User: The target is a peroxiredoxin from Robiginitomaculaceae, and the binder is an 82-residue minibinder. Where do they meet?

Target sequence: MPQLIMPKSKLPEIDFPLTEGGRFNVRDSLPEKFLILVVYRGYHCPKCKKQLQEINDLMPDIQADGLDLVAVSMDGEERAKKAKDEWALENVSVGYDLSLLEAKALGLFISDAISDKEPKFFSEPGIFVINTDGTLYAEIIQNTPFGRPDIKGLVAGLNFAKENDYPERGTSVV

Starting binder: SNYLPPGELERRKKALLAKVKRVRDELYNRAKDPGWKQSILAYFGDLIWVVENAEDRAALLDVEKFKAFYKEEFEAIIAAEN

Folding the sequences together gives this model.
């Protein structure tokens, strides 16, 4: 039963290895403005390839603005390294082995394989924007590879939000 | 290393399963709202499923991490009910 993390709430501990070596711990890696955690479906996903290549091209501007972004999937190391290498993701850090419990705690949808090309089960897409104090600023969760958010527009909006103290939305108790 | 010999793995799974169920039952009995009671069963049910299907130390450590996280979250919810 997926349940969304509420805006302003603390994220669970999320910690995963990186294809370039070492580990990424979300709480230990919070930049000046926001951390953008991009959970993608895995190496089998052509729409994820397109999205991560766009993100990769934007990474220098993202980091220059005081943001940071990391991509991760439930894929194992071999598949994640294939994605990093074959998709030419030189600028964006790519994590692997996001656990089932981590994905579920983030409120992500889990899919079973429908073809030989897919892993037995994997996370559908999600983007989590994380404040410098480790609380959730914004989230975009979907149960389909189609209709991805406008990443350039998101980054522009996050810079606006930080400059103008634009608050978390979706916080009503009704 | 994440490898555990089968006997050691089974001992750890049994012990961890008991801890998960104990925390689940303690929270369930303390929560007042039926919706929160159902959420406790669902989240701790996921932990139980992962323990039962665990094949290595990493899976068991992951369960310990989320047992602690969910306990903290539900304790805050229960405190707010009172």
């Amino acid at each position: 039963m997926p349940q969304l993390i509420m805006p302003k709430s603390k994220l669970p501990e999320i910690d995963f290895p990186l294809t370039e070596g070492g580990r990424f711990n979300v709480r230990d890696s919070l930049p000046e403005k926001f951390l953008i955690l991009v959970v993608y479906r895995g190496y089998h996903c052509p729409k994820c390839k397109k999205q991560l290549q766009e993100i990769n091209d934007l990474m220098p501007d993202i980091q220059a603005d005081g943001l940071d972004l990391v991509a991760v999937s439930m894929d194992g190391e071999e598949r994640a390294k294939k994605a990093k290498d074959e998709w030419a993701l030189e600028n964006v850090s790519v994590g692997y082995d996001l656990s089932l419990l981590e994905a579920k705690a983030l409120g992500l949808f889990i899919s079973d394989a429908i073809s030989d090309k897919e892993p037995k089960f994997f996370s559908e897409p999600g983007i989590f924007v994380i404040n410098t104090d480790g609380t959730l600023y914004a989230e975009i969760i979907q149960n389909t590879p189609f209709g991805r958010p406008d990443i350039k527009g998101l980054v522009a909006g996050l810079n606006f939000a930080k400059e103008n103290d634009y608050p978390e939305r979706g916080t009503s108790v009704v | 290393s994440n490898y555990l010999p089968p006997g050691e793995l089974e001992r750890r799974k049994k012990a961890l399963l008991a801890k998960v169920k104990r925390v689940r039952d303690e929270l369930y009995n303390r929560a007042k709202d039926p919706g929160w009671k159902q959420s406790i069963l669902a989240y701790f049910g996921d932990l139980i499923w992962v323990v039962e299907n665990a094949e290595d130390r990493a899976a068991l450590l992951d369960v310990e991490k989320f047992k602690a996280f969910y306990k903290e979250e539900f304790e805050a919810i229960i405190a707010a009910e009172n």

Model: The site combines the target's N-terminal loop with a mostly helical patch around L100 to A105, and the binder faces it with helices 2 and 3. All structures and binding effects discussed here are computed, not measured.

User: Take the best design so far as the reference. What do the binder mutations A58K/A76E do?

Model: Neither alanine, both in helix 3, has a steady target contact. The candidate ranks lower. K58 only grazes target D97 and S99, and E76 finds no partner, so the contacts leave the drop unexplained.

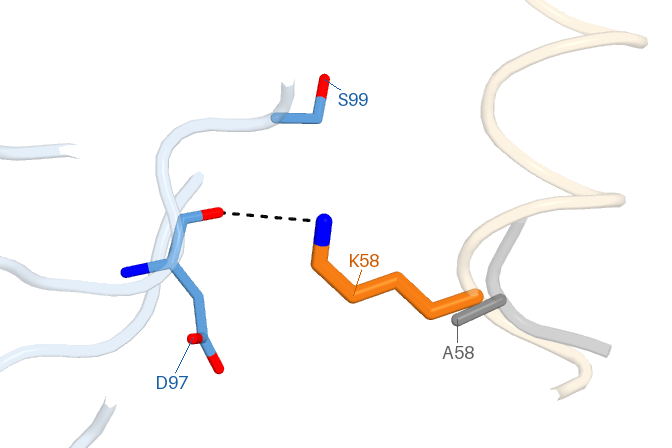
A58K near target D97 and S99, with the old side chain gray, the new one orange and target residues blue. Here and below, any dashes link polar atoms that lie close in one sampled model; the description keeps to bonds found in a majority of the models.

User: What about Y43K/V63M?

Model: Y43 in helix 2 packs against target Q3 and hydrogen-bonds to it, while V63 in helix 3 brushes target L101. Predicted affinity decreases sharply, and no reliable binding pose emerges. Losing the aromatic ring may matter, but the two effects cannot be separated.

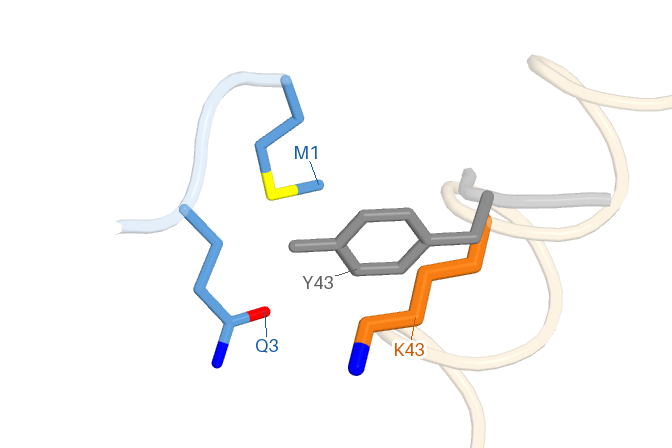
Y43K overlaid on the reference pose, with target M1 and Q3.

User: And A76E alone?

Model: A76 makes no lasting contact with the target. This candidate ranks lower. E76 makes none either, so the cause is unclear, though this mutation could account for the earlier decline with A58K/A76E.

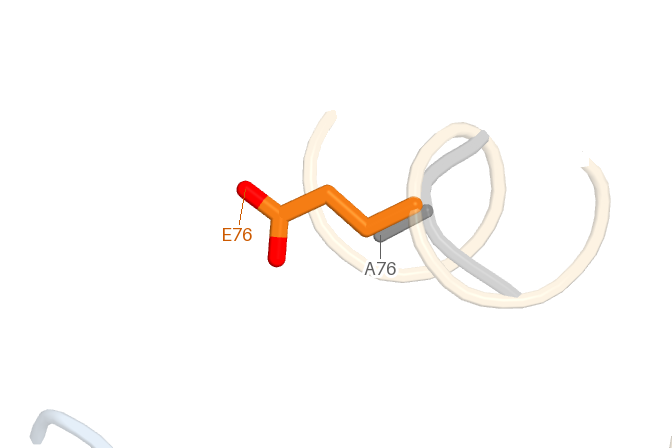
A76E, with no target residue close enough to draw.

User: How does A42P/F66N fare?

Model: A42 in helix 2 touches target M1, and F66 in helix 3 nestles among target P12, L101, E102 and A105. The pair ranks far lower and cannot be placed with confidence. Proline may disrupt the helix, and asparagine probably fills the largely nonpolar pocket poorly.

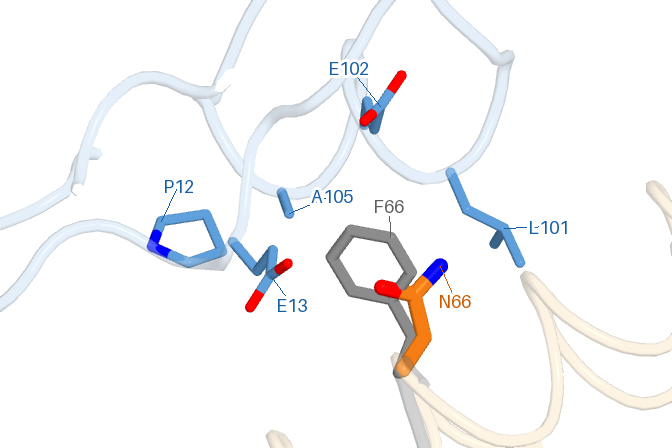
F66N overlaid on the reference pose, with target P12, E13, L101, E102 and A105.

User: What happens with F69L?

Model: F69 in helix 3 rests against target L11 and P12. Predicted affinity decreases steeply, leaving the pose uncertain. Leucine is also hydrophobic, so the ring's size and flat shape seem to matter.

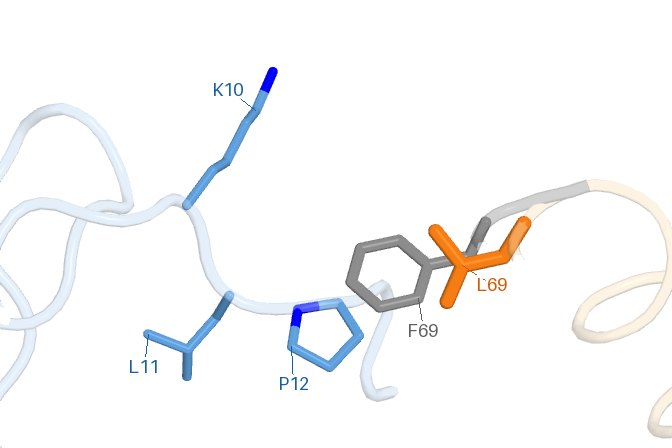
F69L beside target K10, L11 and P12.

User: And S39Q?

Model: S39 in helix 2 only skims target Q3. The ranking is about the same. Glutamine skims that residue too, so its extra length apparently adds nothing, and the starting design remains the reference.

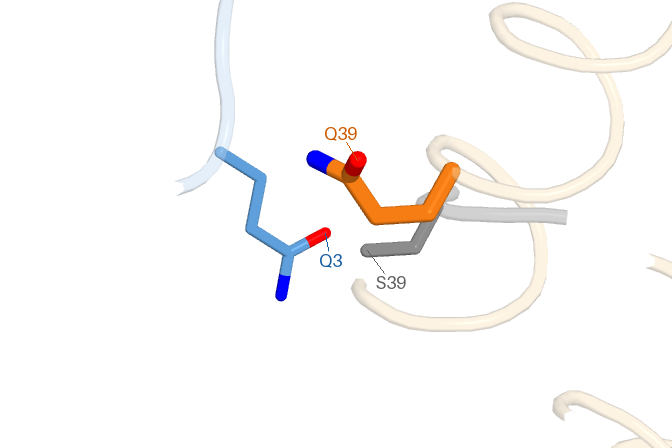
S39Q beside target Q3.

User: What does L47D do?

Model: L47 in helix 2 lies against target L101. The candidate ranks far lower, with no dependable pose. Aspartate probably spoils a leucine pairing by putting a charge where water is excluded.

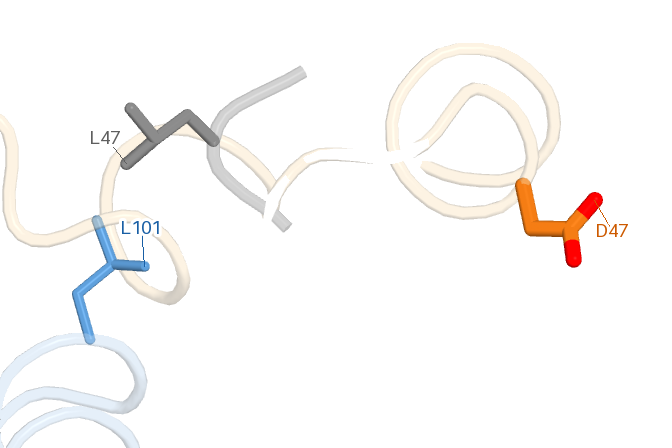
L47D overlaid on the reference pose, with target L101.

User: How about D46K?

Model: D46 in helix 2 packs against target K104 and forms a salt bridge with it. There is a large decrease in predicted affinity, and the binder's placement becomes unreliable. Reversing the charge likely turns attraction into repulsion.

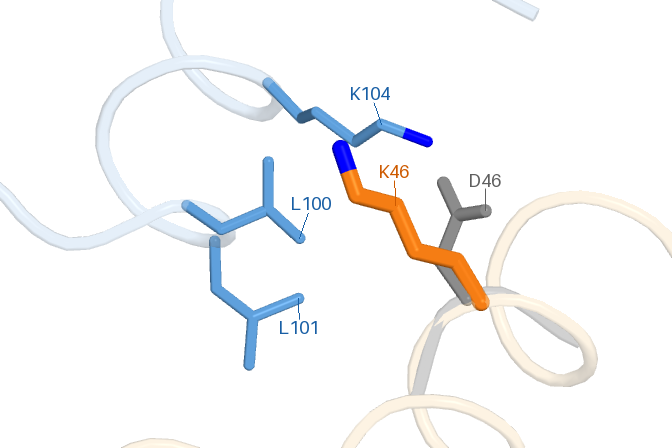
D46K overlaid on the reference pose, with target L100, L101 and K104.

User: And D62N/F69D?

Model: D62 in helix 3 hydrogen-bonds to target S99, touches L101 and sits near the like-charged E102. Binder F69 covers target L11 and P12. This candidate ranks far lower and lacks a convincing pose. Given F69L, losing the ring could suffice, so any benefit from neutralizing D62 remains unknown.

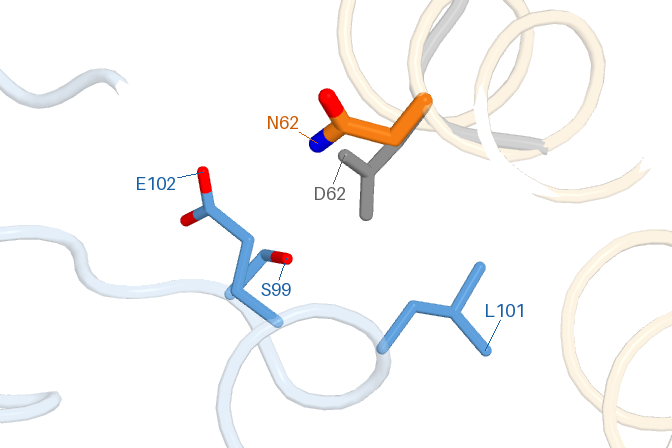
D62N overlaid on the reference pose, with target S99, L101 and E102.

User: What comes of G35Q/A42K?

Model: G35 in helix 2 has no steady partner, and A42 touches target M1. Predicted affinity increases greatly, making this the new reference. Q35 packs against target P2, and K42 keeps the M1 contact. Nearby, binder W36 now meets target P2, Q38 meets M1, and S39 hydrogen-bonds to the P2 backbone, although binder Y43 stops packing against target Q3. The gain plausibly comes from a broader grip on the target's N-terminus, but neither mutation can be credited alone.

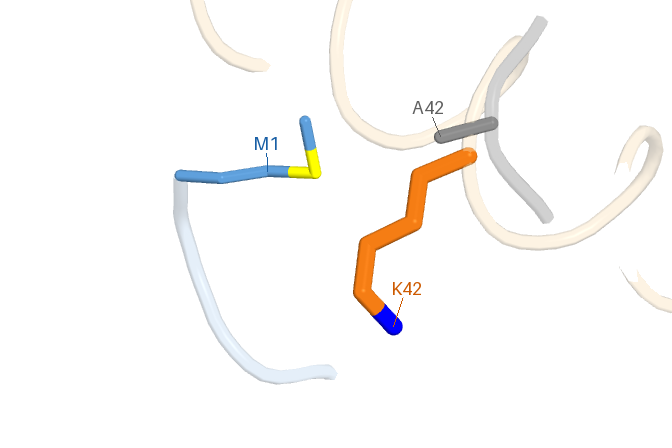
A42K beside target M1.

User: From there, what does Q38R do?

Model: Q38 in helix 2 leans on target M1. The candidate ranks far lower. R38 holds no steady contact, the pose shifts, and binder Q35, W36 and S39 lose their contacts with target P2. Perhaps a longer, positive side chain fits badly one turn from binder K42.

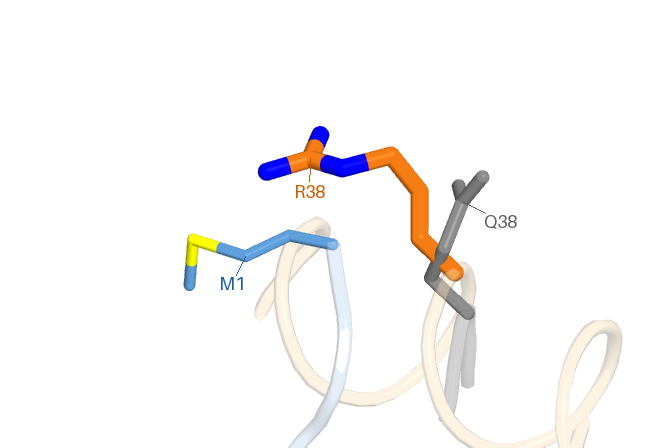
Q38R near target M1.

User: And F69L on this reference?

Model: F69 still sits against target L11 and P12. Predicted affinity again decreases sharply, with no trustworthy pose. The added helix 2 contacts apparently cannot compensate for the ring.

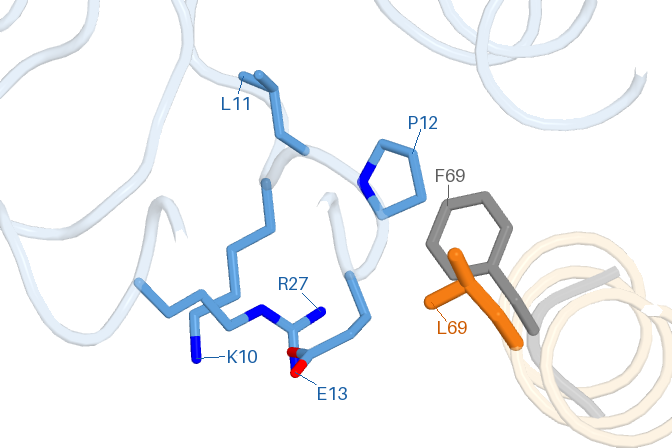
F69L overlaid on the reference pose, with target K10, L11, P12, E13 and R27.

User: What about A58K alone?

Model: A58 has no stable contact with the target. The candidate ranks higher and becomes the reference, keeping G35Q/A42K. K58 forms a salt bridge with target D97, the likely source of the gain. It only grazes that residue in A58K/A76E, so its value may depend on the rest of the binder.

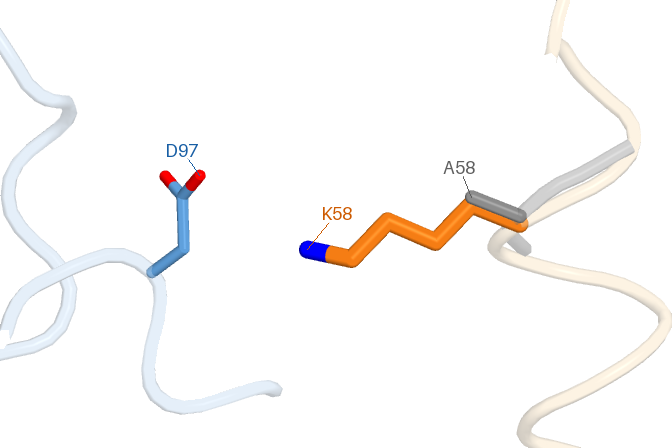
A58K beside target D97.

User: What if A76E is added now?

Model: A76 still has no target partner. Predicted affinity is essentially unchanged, and the mutation is not kept. E76 also stays out of steady contact, so the interface does not explain why it costs something only in the starting design.

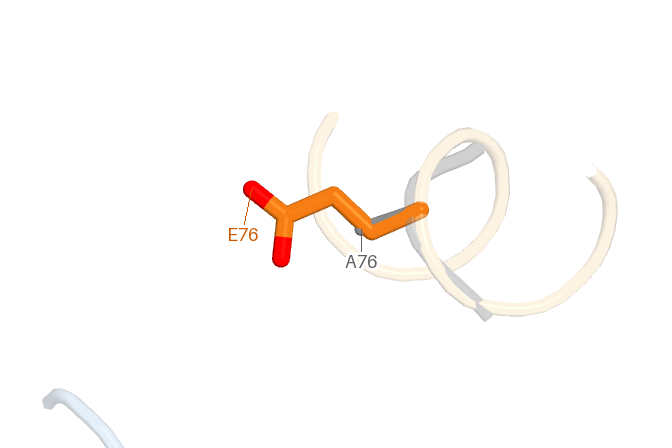
A76E, with no target residue within drawing range.

User: How does Q38V/Y43H compare?

Model: Q38 touches target M1, and Y43 now packs against target L4 and hydrogen-bonds to its backbone. The pair ranks far lower. V38 loses M1, H43 settles against target Q3, and binder Q35, W36 and S39 let go of target P2. The resemblance to Q38R suggests that glutamine supports this cluster, though Y43H may contribute.

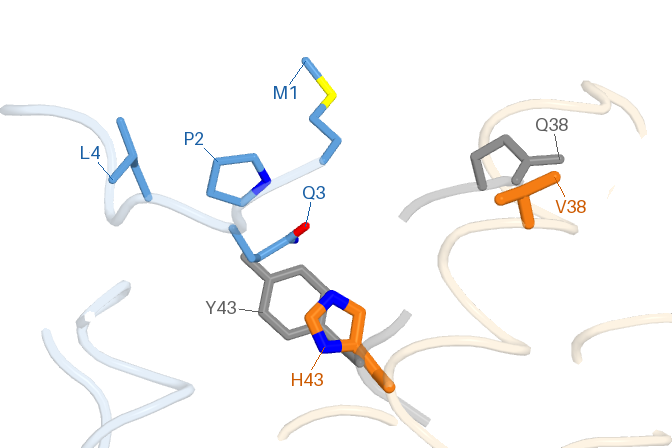
Q38V/Y43H with target M1, P2, Q3 and L4.

User: And Q35G/K42E?

Model: Q35 contacts target P2, and K42 contacts target M1. Predicted affinity decreases greatly. G35 has no steady contact, and E42 scarcely reaches M1. Binder W36 loses P2, and binder Q38 and S39 lose M1, while Y43 regains its packing against target Q3. This largely undoes the N-terminal grip, which supports its importance without showing which position matters more.

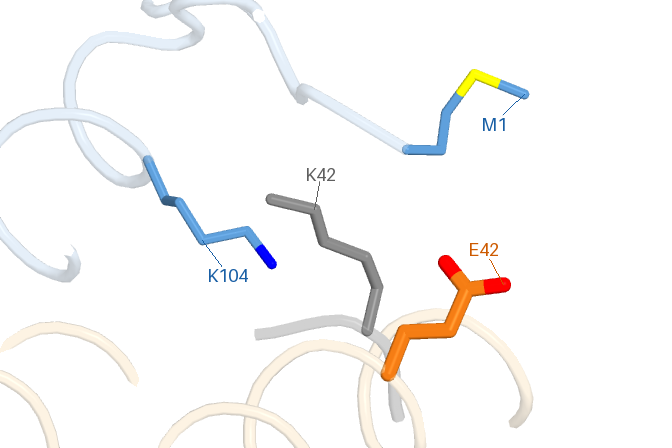
K42E with target M1 and K104.

User: What does A31M/F66H do?

Model: A31 lies in a loop with no steady target contact, while F66 fits among target P12, L101, E102 and A105. The candidate ranks far lower, and its pose is unresolved. As with F66N, a more polar side chain probably suits this pocket poorly, but neither substitution appears alone.

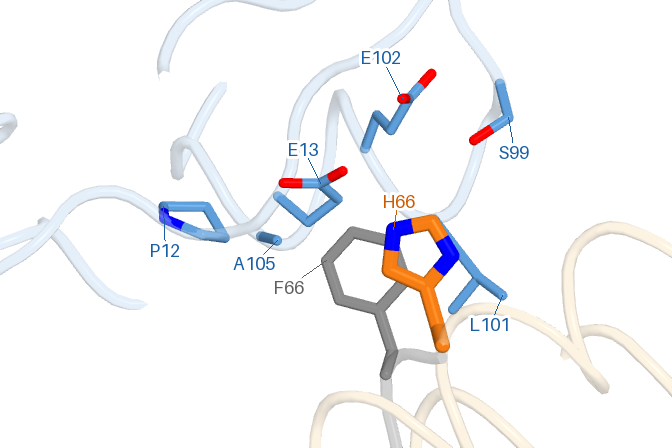
F66H with target P12, E13, S99, L101, E102 and A105.

User: And Q35I/K65H?

Model: Q35 lies against target P2. K65 in helix 3 packs against target E13, hydrogen-bonds to its backbone and forms a salt bridge with target E102. A large decrease in predicted affinity follows, with no reliable placement. Histidine, shorter and mostly neutral, probably cannot replace those lysine interactions, though isoleucine may also be at fault.

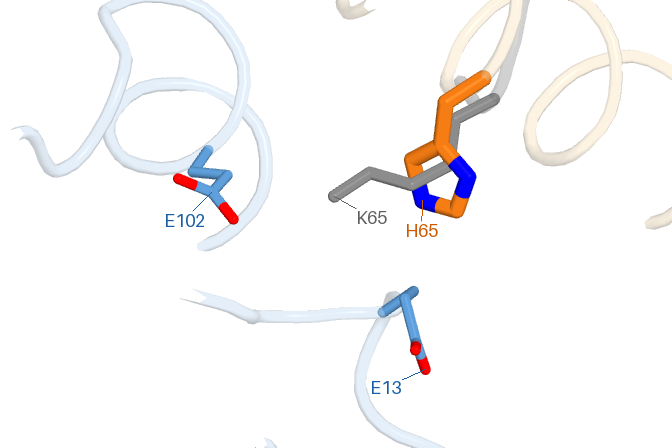
K65H with target E13 and E102.

User: Which design is best overall?

Model: The one carrying G35Q/A42K/A58K, which ranks far higher than the start and has a confidently predicted interface.

Its sequence is: SNYLPPGELERRKKALLAKVKRVRDELYNRAKDPQWKQSILKYFGDLIWVVENAEDRKALLDVEKFKAFYKEEFEAIIAAEN

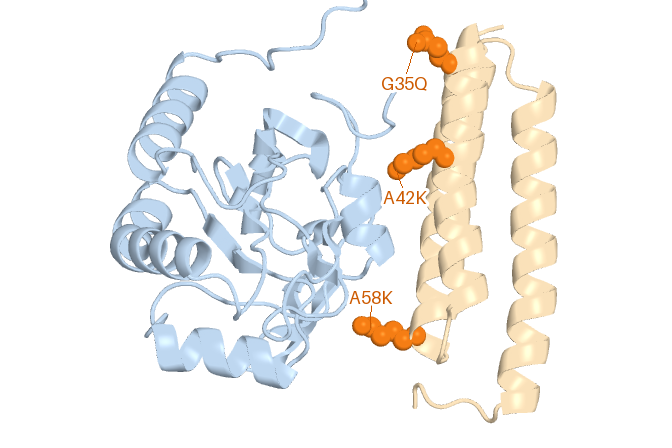
The final complex, with the target pale blue, the binder pale orange and side chains that differ from the start as orange spheres.

User: What does this target want from a binder?

Model: The predictions favor a hydrophobic center, with binder L47 and V50 against target L101, F66 between target P12 and the helical patch, and F69 against target I5, L11 and P12. Single mutations support a nonpolar residue at 47 and phenylalanine over leucine at 69, while the evidence for F66 comes from pairs.

Around that center they favor complementary charges: binder D46 with target K104, binder K58 with target D97 and, less directly tested, binder K65 with target E102. They also favor holding target M1 to L4 with binder Q35, W36, Q38, S39, K42 and Y43, a mix of polar and aromatic side chains that provides packing and hydrogen bonds to the backbone.

The changes to avoid, by these predictions, are smaller or polar residues in the center, a positive charge at binder position 46, replacement of Q38, and glutamate at 76, which is neutral at best.